Side-chain substitutions in a nanobody against a Corynebacterium protein

The target is a phosphopantetheine attachment domain protein from Corynebacterium, or possibly one domain of it: MADGQDFAAQLRAALGREEHEDKPAATDTYGELARLITQVAGVEEPAREDRLEDVGITSLNLIELTVRAEERFKVRFDEGTAAAFETVGEVADYIDTRTEKQ

The starting binder is a nanobody of 120 residues: QVQLVESGGALVQPGGSLRLSCAASGRTSSIVVVRWYRQAPGKEREWVAYIYISVDVPLYEDSVKGRFTISRDDARNTVYLQMNSLKPEDTAVYYCAAKTWVGGTFETYWGQGTQVTVSS

Predicted structure:
Amino acid sequence: MADGQDFAAQLRAALGREEHEDKPAATDTYGELARLITQVAGVEEPAREDRLEDVGITSLNLIELTVRAEERFKVRFDEGTAAAFETVGEVADYIDTRTEKQ
Amino acid sequence: QVQLVESGGALVQPGGSLRLSCAASGRTSSIVVVRWYRQAPGKEREWVAYIYISVDVPLYEDSVKGRFTISRDDARNTVYLQMNSLKPEDTAVYYCAAKTWVGGTFETYWGQGTQVTVSS
Repeated sequence: MADGQDFAAQLRAALGREEHEDKPAATDTYGELARLITQVAGVEEPAREDRLEDVGITSLNLIELTVRAEERFKVRFDEGTAAAFETVGEVADYIDTRTEKQ
Repeated sequence: QVQLVESGGALVQPGGSLRLSCAASGRTSSIVVVRWYRQAPGKEREWVAYIYISVDVPLYEDSVKGRFTISRDDARNTVYLQMNSLKPEDTAVYYCAAKTWVGGTFETYWGQGTQVTVSS
């Protein structure tokens, strides 16, 4: 029968296997979001200026990306806001605004 | 549907200030984001500032951060762009756009634009 493996646990394991090369910028919001987009859509190194649809984020896998981003960044996206985003950089900037530390 | 009317564009000196308005009418409750763009002659249109309506969160393009502020007056269905410390590089036609979400369908509505000229 189907195993009981938790989807969130598999995602955390994948993120814990970060590449072995030195990528100091990989810890910012954009870098983490880019890795999630790669996992969801298979695109390599999406750029900030890339449109979500051009890097393979469709309406279907936008839901998956949203769930992963909410868990990783501890933010919530209502439906209208998530659907309003157009570029990778826009999403990263929005997340920074919602998670800004003082 | 939604109609947008921009106003407030003018000729100002460098260092001056302007407030642009984007007045919305029609089915305004369906608007999920209002966006300000600008386009200088011979240039591609570029984003300036967005405001996500349900959460009241603004975003700003880097070159305008700290100088421009987007805000709203829900009673008048109007979004404002306060522009301070204006530079010649800010010269452009400024457009507002509203994106609506109704029954799983997006639509984008544009205003006709308002001219801002920063010149000595």

The site runs from Asp78 to Arg98 of the target and is mostly helical. It offers a patch of small residues (Gly80, Ala83 and Ala84), acidic side chains including Glu86 and Glu90, and the rings of Phe85 and Tyr94. The nanobody meets it with all three binding loops, CDR1, CDR2 and CDR3. Numbering is sequential along each chain and follows no antibody scheme.

All structures and binding effects here are computed, not measured. Each step makes one substitution in the reference, the best design so far.

Step 1 changes valine 55 to proline in the binder's CDR2, and computed binding goes up. Valine rests against target Tyr94, whereas proline lies against Arg98. Elsewhere, binder Arg35 gains a salt bridge to Glu86, while binder Val33 and Tyr52 lose touch with Ala84 and Ser54 loses its hydrogen bond to Asp78. Proline restricts the backbone, so it may help by reseating the loop. This variant becomes the reference.

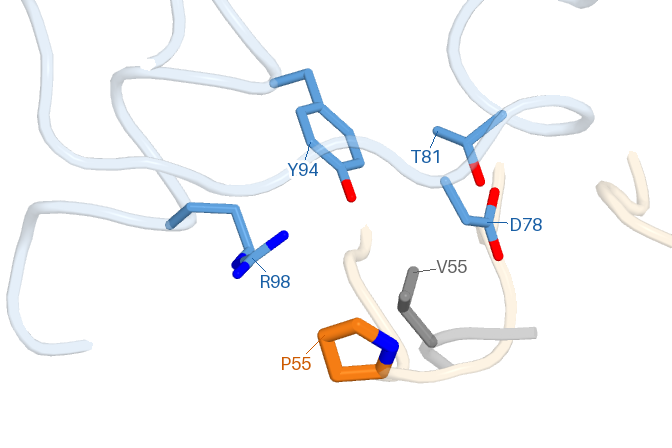
Valine 55 to proline, with the old side chain in gray, the new one in orange, and target Asp78, Thr81, Tyr94 and Arg98 in blue. Here and below, any dashes link polar atoms that lie close in one sampled model; the text counts only contacts that most of the models share.

Step 2 takes valine 57 to tyrosine, also in CDR2. Computed binding falls sharply. The valine nestles against target Tyr94, Thr97 and Arg98, where a large ring may not fit, but the variant has no reliable modelled placement to confirm this.

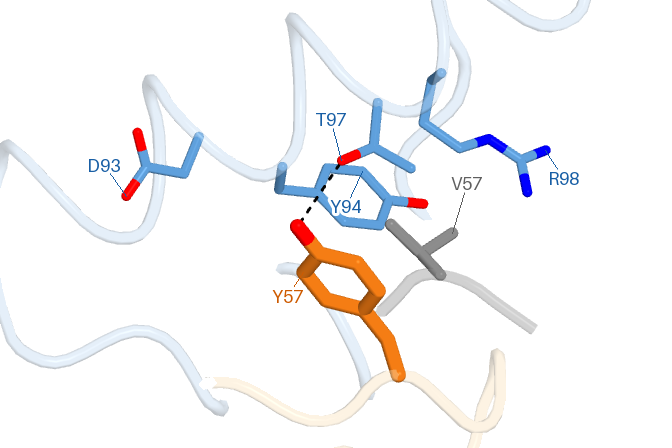
Valine 57 to tyrosine, beside target Asp93, Tyr94, Thr97 and Arg98.

In step 3, changing CDR2's tyrosine 52 to methionine sends computed binding far down. The tyrosine touches target Thr81, Phe85 and Tyr94 and hydrogen-bonds to Glu90. A flexible chain is probably a poor substitute for its flat ring, though how this variant sits is uncertain.

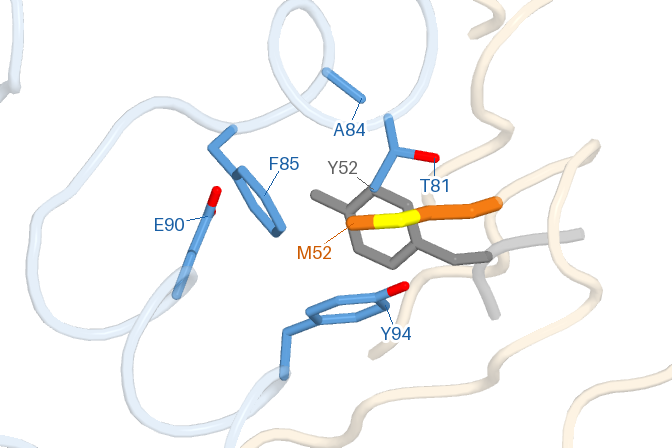
Tyrosine 52 to methionine, among target Thr81, Phe85, Glu90 and Tyr94.

Step 4 moves to CDR3 with tryptophan 101 to histidine, and computed binding goes down. In the reference, tryptophan spreads across target Glu79, Gly80 and Ala83. Histidine reaches only Gly80, suggesting that its smaller ring covers too little of the helix.

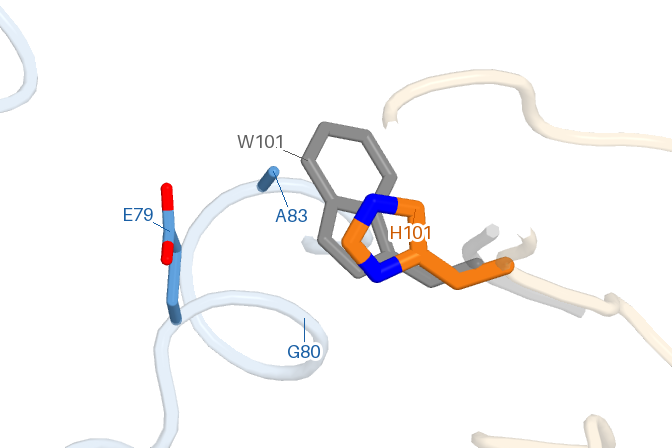
Tryptophan 101 to histidine, with target Glu79, Gly80 and Ala83.

Step 5, leucine 59 to asparagine in CDR2, brings a steep drop in computed binding. Leucine lies against target Asp93 and Tyr94. The variant cannot be placed with confidence, but a polar amide would plausibly give up the hydrophobic contact with that tyrosine.

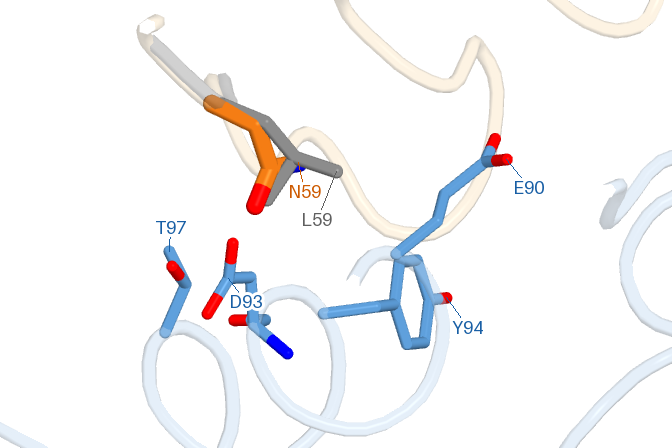
Leucine 59 to asparagine, overlaid on the reference pose near target Asp93, Tyr94 and Thr97.

Step 6 changes binder tryptophan 101 to leucine, which lowers computed binding. Of the target surface formed by Glu79, Gly80 and Ala83, leucine only grazes Gly80. Hydrophobic character alone seems insufficient without the reach of a ring.

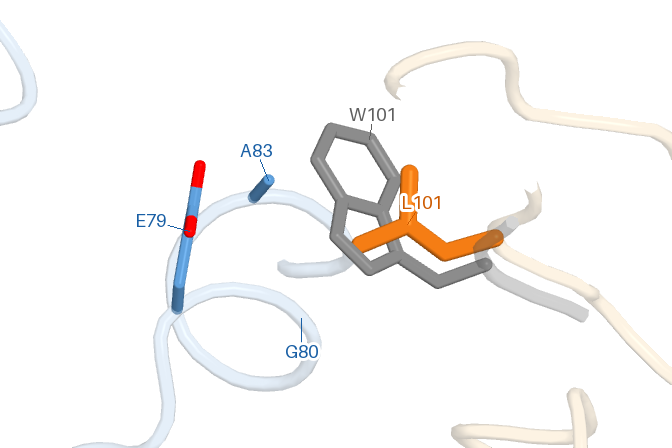
Tryptophan 101 to leucine, near target Glu79, Gly80 and Ala83.

With arginine 35 to lysine in CDR1, step 7 sees computed binding go down. Lysine keeps the salt bridges to target Glu86 and Glu90, but loses arginine's hydrogen bond to the Ala84 backbone and its packing against Glu86. Arginine's broad, forked tip apparently supplies more than charge.

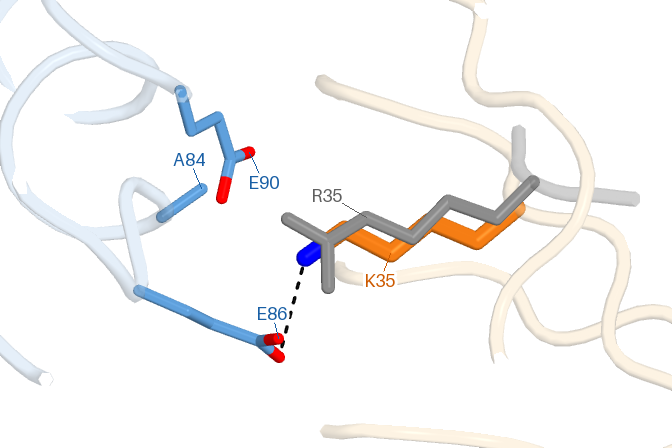
Arginine 35 to lysine, with target Ala84, Glu86 and Glu90.

Step 8 switches binder tryptophan 101 to arginine. Computed binding declines. Arginine lies along target Glu79 and forms a salt bridge with it, but leaves Gly80 and Ala83. The new charge pair does not appear to repay the lost coverage.

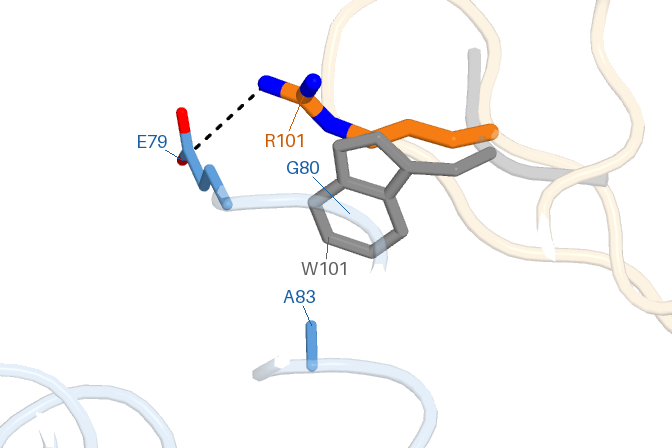
Tryptophan 101 to arginine, beside target Glu79, Gly80 and Ala83.

Step 9 takes binder tyrosine 52 to valine, and computed binding plunges. No dependable arrangement of the complex emerges. Valine is probably too short to span target Thr81, Phe85 and Tyr94 as the ring does.

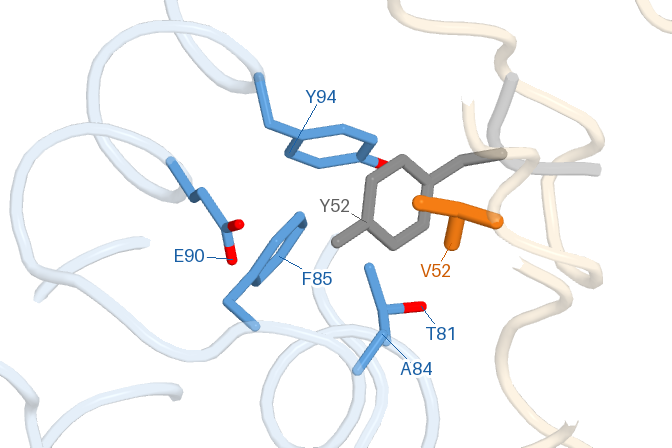
Tyrosine 52 to valine, with target Thr81, Phe85, Glu90 and Tyr94.

In step 10, valine 32 to asparagine in CDR1 brings computed binding down. Both side chains sit against target Gly80, so the contacts do not explain the difference. One possibility is the cost of shielding a polar amide from water.

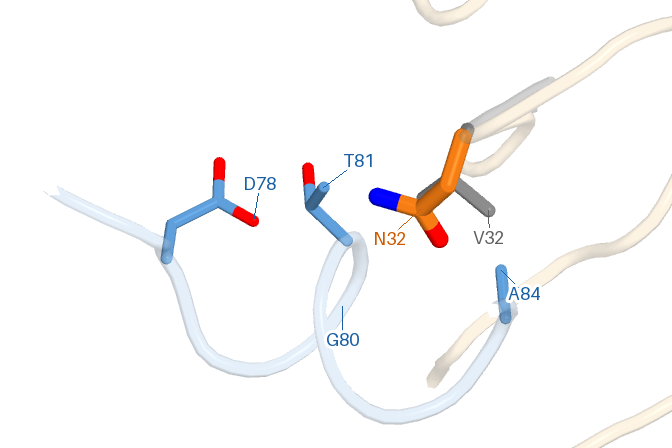
Valine 32 to asparagine, near target Asp78, Gly80, Thr81 and Ala84.

Step 11 changes phenylalanine 106 to valine in CDR3, and computed binding goes up by a wide margin. Phenylalanine only brushes target Ala83, while the smaller valine settles against it. Binder Lys99 also gains packing against target Glu86. Removing bulk may let the loop fit the surface more closely. The new reference carries both Pro55 and Val106.

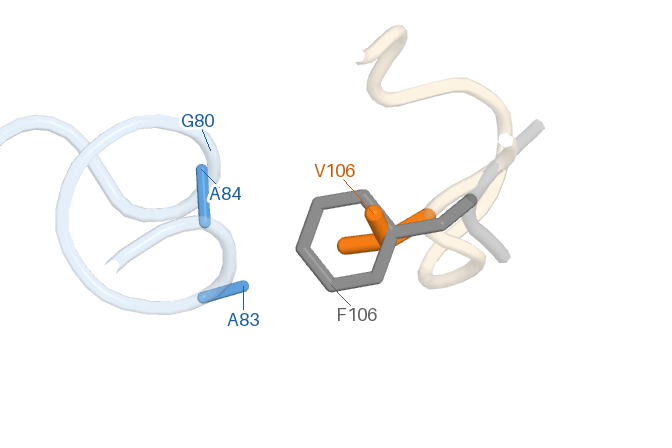
Phenylalanine 106 to valine, beside target Gly80, Ala83 and Ala84.

Step 12 turns binder leucine 59 to lysine, at a large cost in computed binding. Lysine still touches target Asp93 and adds a hydrogen bond to Thr97, but it leaves Tyr94. Nearby, binder Pro55 picks up Tyr94 and Thr97 as Val57 loses Tyr94 and Arg98. A hydrogen bond in the reference, from binder Lys99 to the target's Ala84 backbone, also disappears. The new contacts seem a poor trade for the original packing around Tyr94.

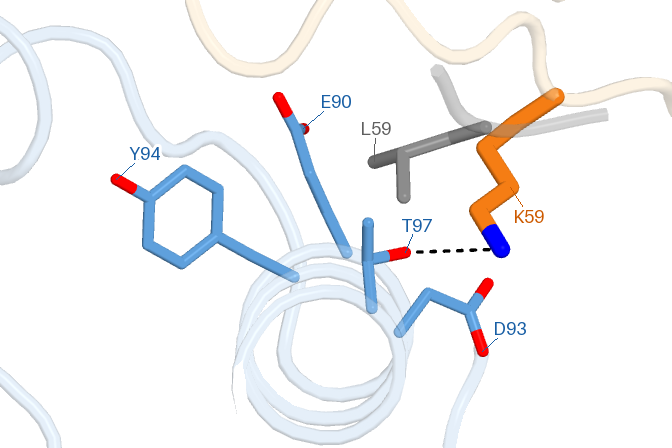
Leucine 59 to lysine, with target Glu90, Asp93, Tyr94 and Thr97.

For step 13, the substitution is binder tyrosine 52 to phenylalanine, and computed binding stays about level. Both rings contact target Thr81, Phe85, Glu90 and Tyr94. The hydroxyl's hydrogen bond to Glu90 is gone, as is the one from binder Lys99 to Ala84. Set beside methionine and valine, this suggests that the ring matters much more than the hydroxyl. The reference keeps tyrosine.

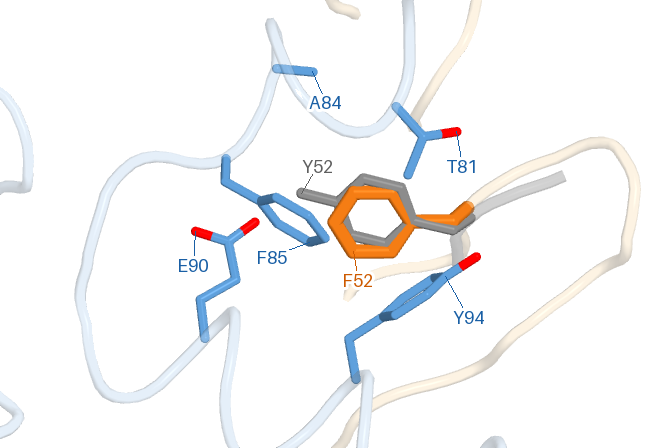
Tyrosine 52 to phenylalanine, among target Thr81, Phe85, Glu90 and Tyr94.

Step 14 changes binder tryptophan 101 to tyrosine. Computed binding hardly moves. Tyrosine preserves the contacts with target Glu79, Gly80 and Ala83, which histidine, leucine and arginine only partly retain, so coverage is the likely requirement. An added hydrogen bond to Glu79 brings no clear benefit, and tryptophan stays.

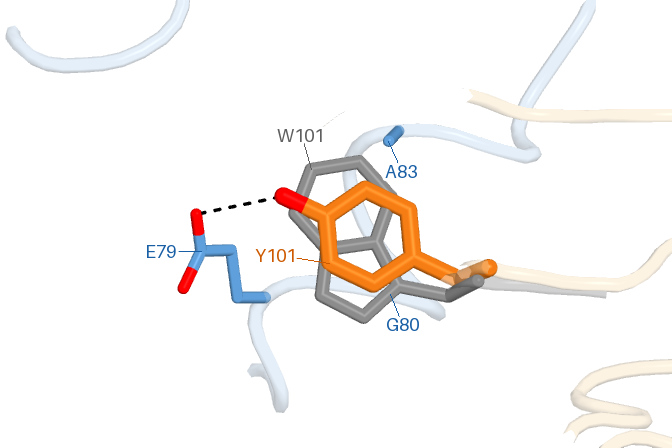
Tryptophan 101 to tyrosine, with target Glu79, Gly80 and Ala83.

Step 15 revisits binder valine 57 to tyrosine, now with Val106 present, and computed binding drops heavily. Tyrosine touches target Tyr94 and Thr97 but gives up Arg98. Binder Tyr52 also loses its packing against Glu90, and Lys99 its hydrogen bond to Ala84, as though the extra bulk shifts the wider interface.

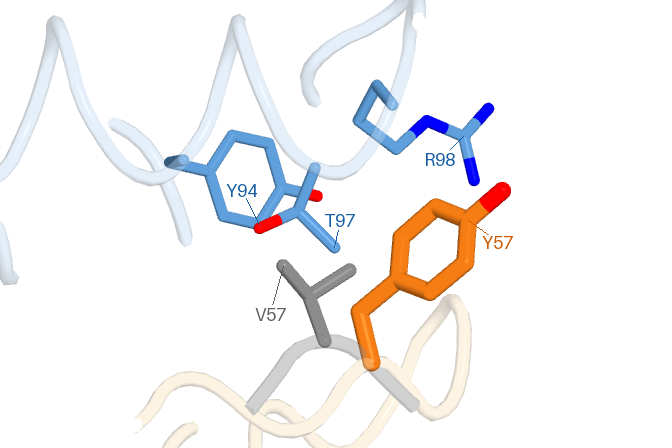
Valine 57 to tyrosine, near target Tyr94, Thr97 and Arg98.

Step 16 takes binder leucine 59 to alanine, and computed binding goes far down. Where leucine meets target Asp93 and Tyr94, alanine makes no consistent contact. Binder Val57 loses Arg98, Pro55 gains Tyr94, and Tyr52 forms a hydrogen bond to the target's Ala84 backbone while Lys99 loses its own. Together with asparagine and lysine, this suggests that position 59 needs both length and nonpolar character.

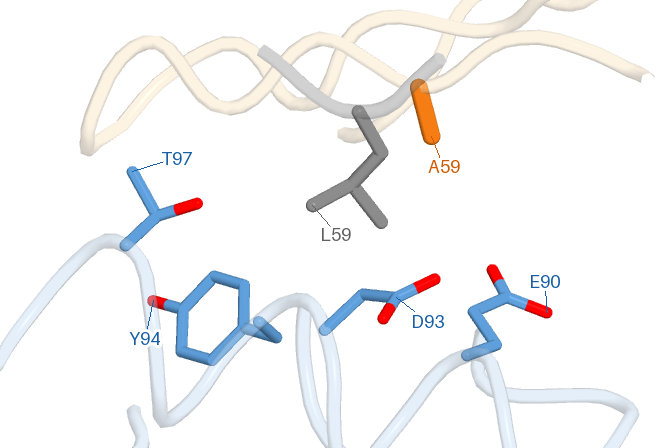
Leucine 59 to alanine, beside target Glu90, Asp93, Tyr94 and Thr97.

The best design in the series combines valine 55 to proline with phenylalanine 106 to valine. Its computed binding is far above that of the start, and its interface is predicted with confidence.

Its sequence is: QVQLVESGGALVQPGGSLRLSCAASGRTSSIVVVRWYRQAPGKEREWVAYIYISPDVPLYEDSVKGRFTISRDDARNTVYLQMNSLKPEDTAVYYCAAKTWVGGTVETYWGQGTQVTVSS

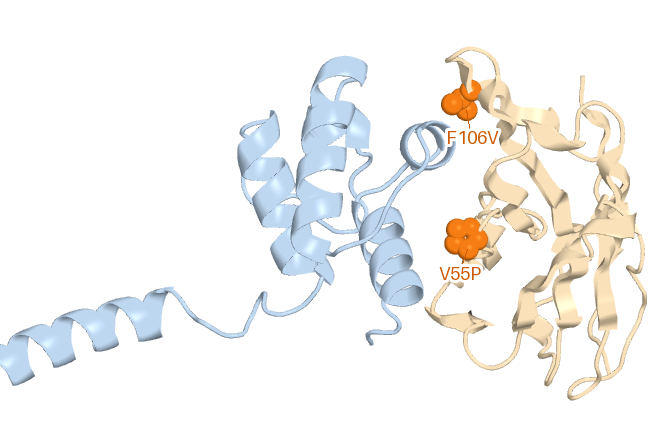
The final complex, with the target in pale blue, the binder in pale orange, and the substituted Pro55 and Val106 side chains as orange spheres.

Against this target, the predictions favor close nonpolar packing around Tyr94 and its neighbors. On the binder, that means an aromatic ring at 52 (tyrosine or phenylalanine), a compact valine at 57 and leucine at 59, with proline at 55 against target Arg98. The largest predicted losses come from removing the ring at 52, adding one at 57, or making 59 short or polar.

Over the target's Glu79, Gly80 and Ala83, the predictions favor a broad tryptophan or tyrosine at binder position 101, along with valines at 32 and 106. For the acidic Glu86 and Glu90, they prefer arginine to lysine at binder position 35. Binder Lys99 also pairs with Glu86, though no substitution tests it. The changes to avoid, by these predictions, are less coverage at 101, an amide at 32, a bulky ring at 106, and any new hydrogen bond or salt bridge bought at the expense of packing.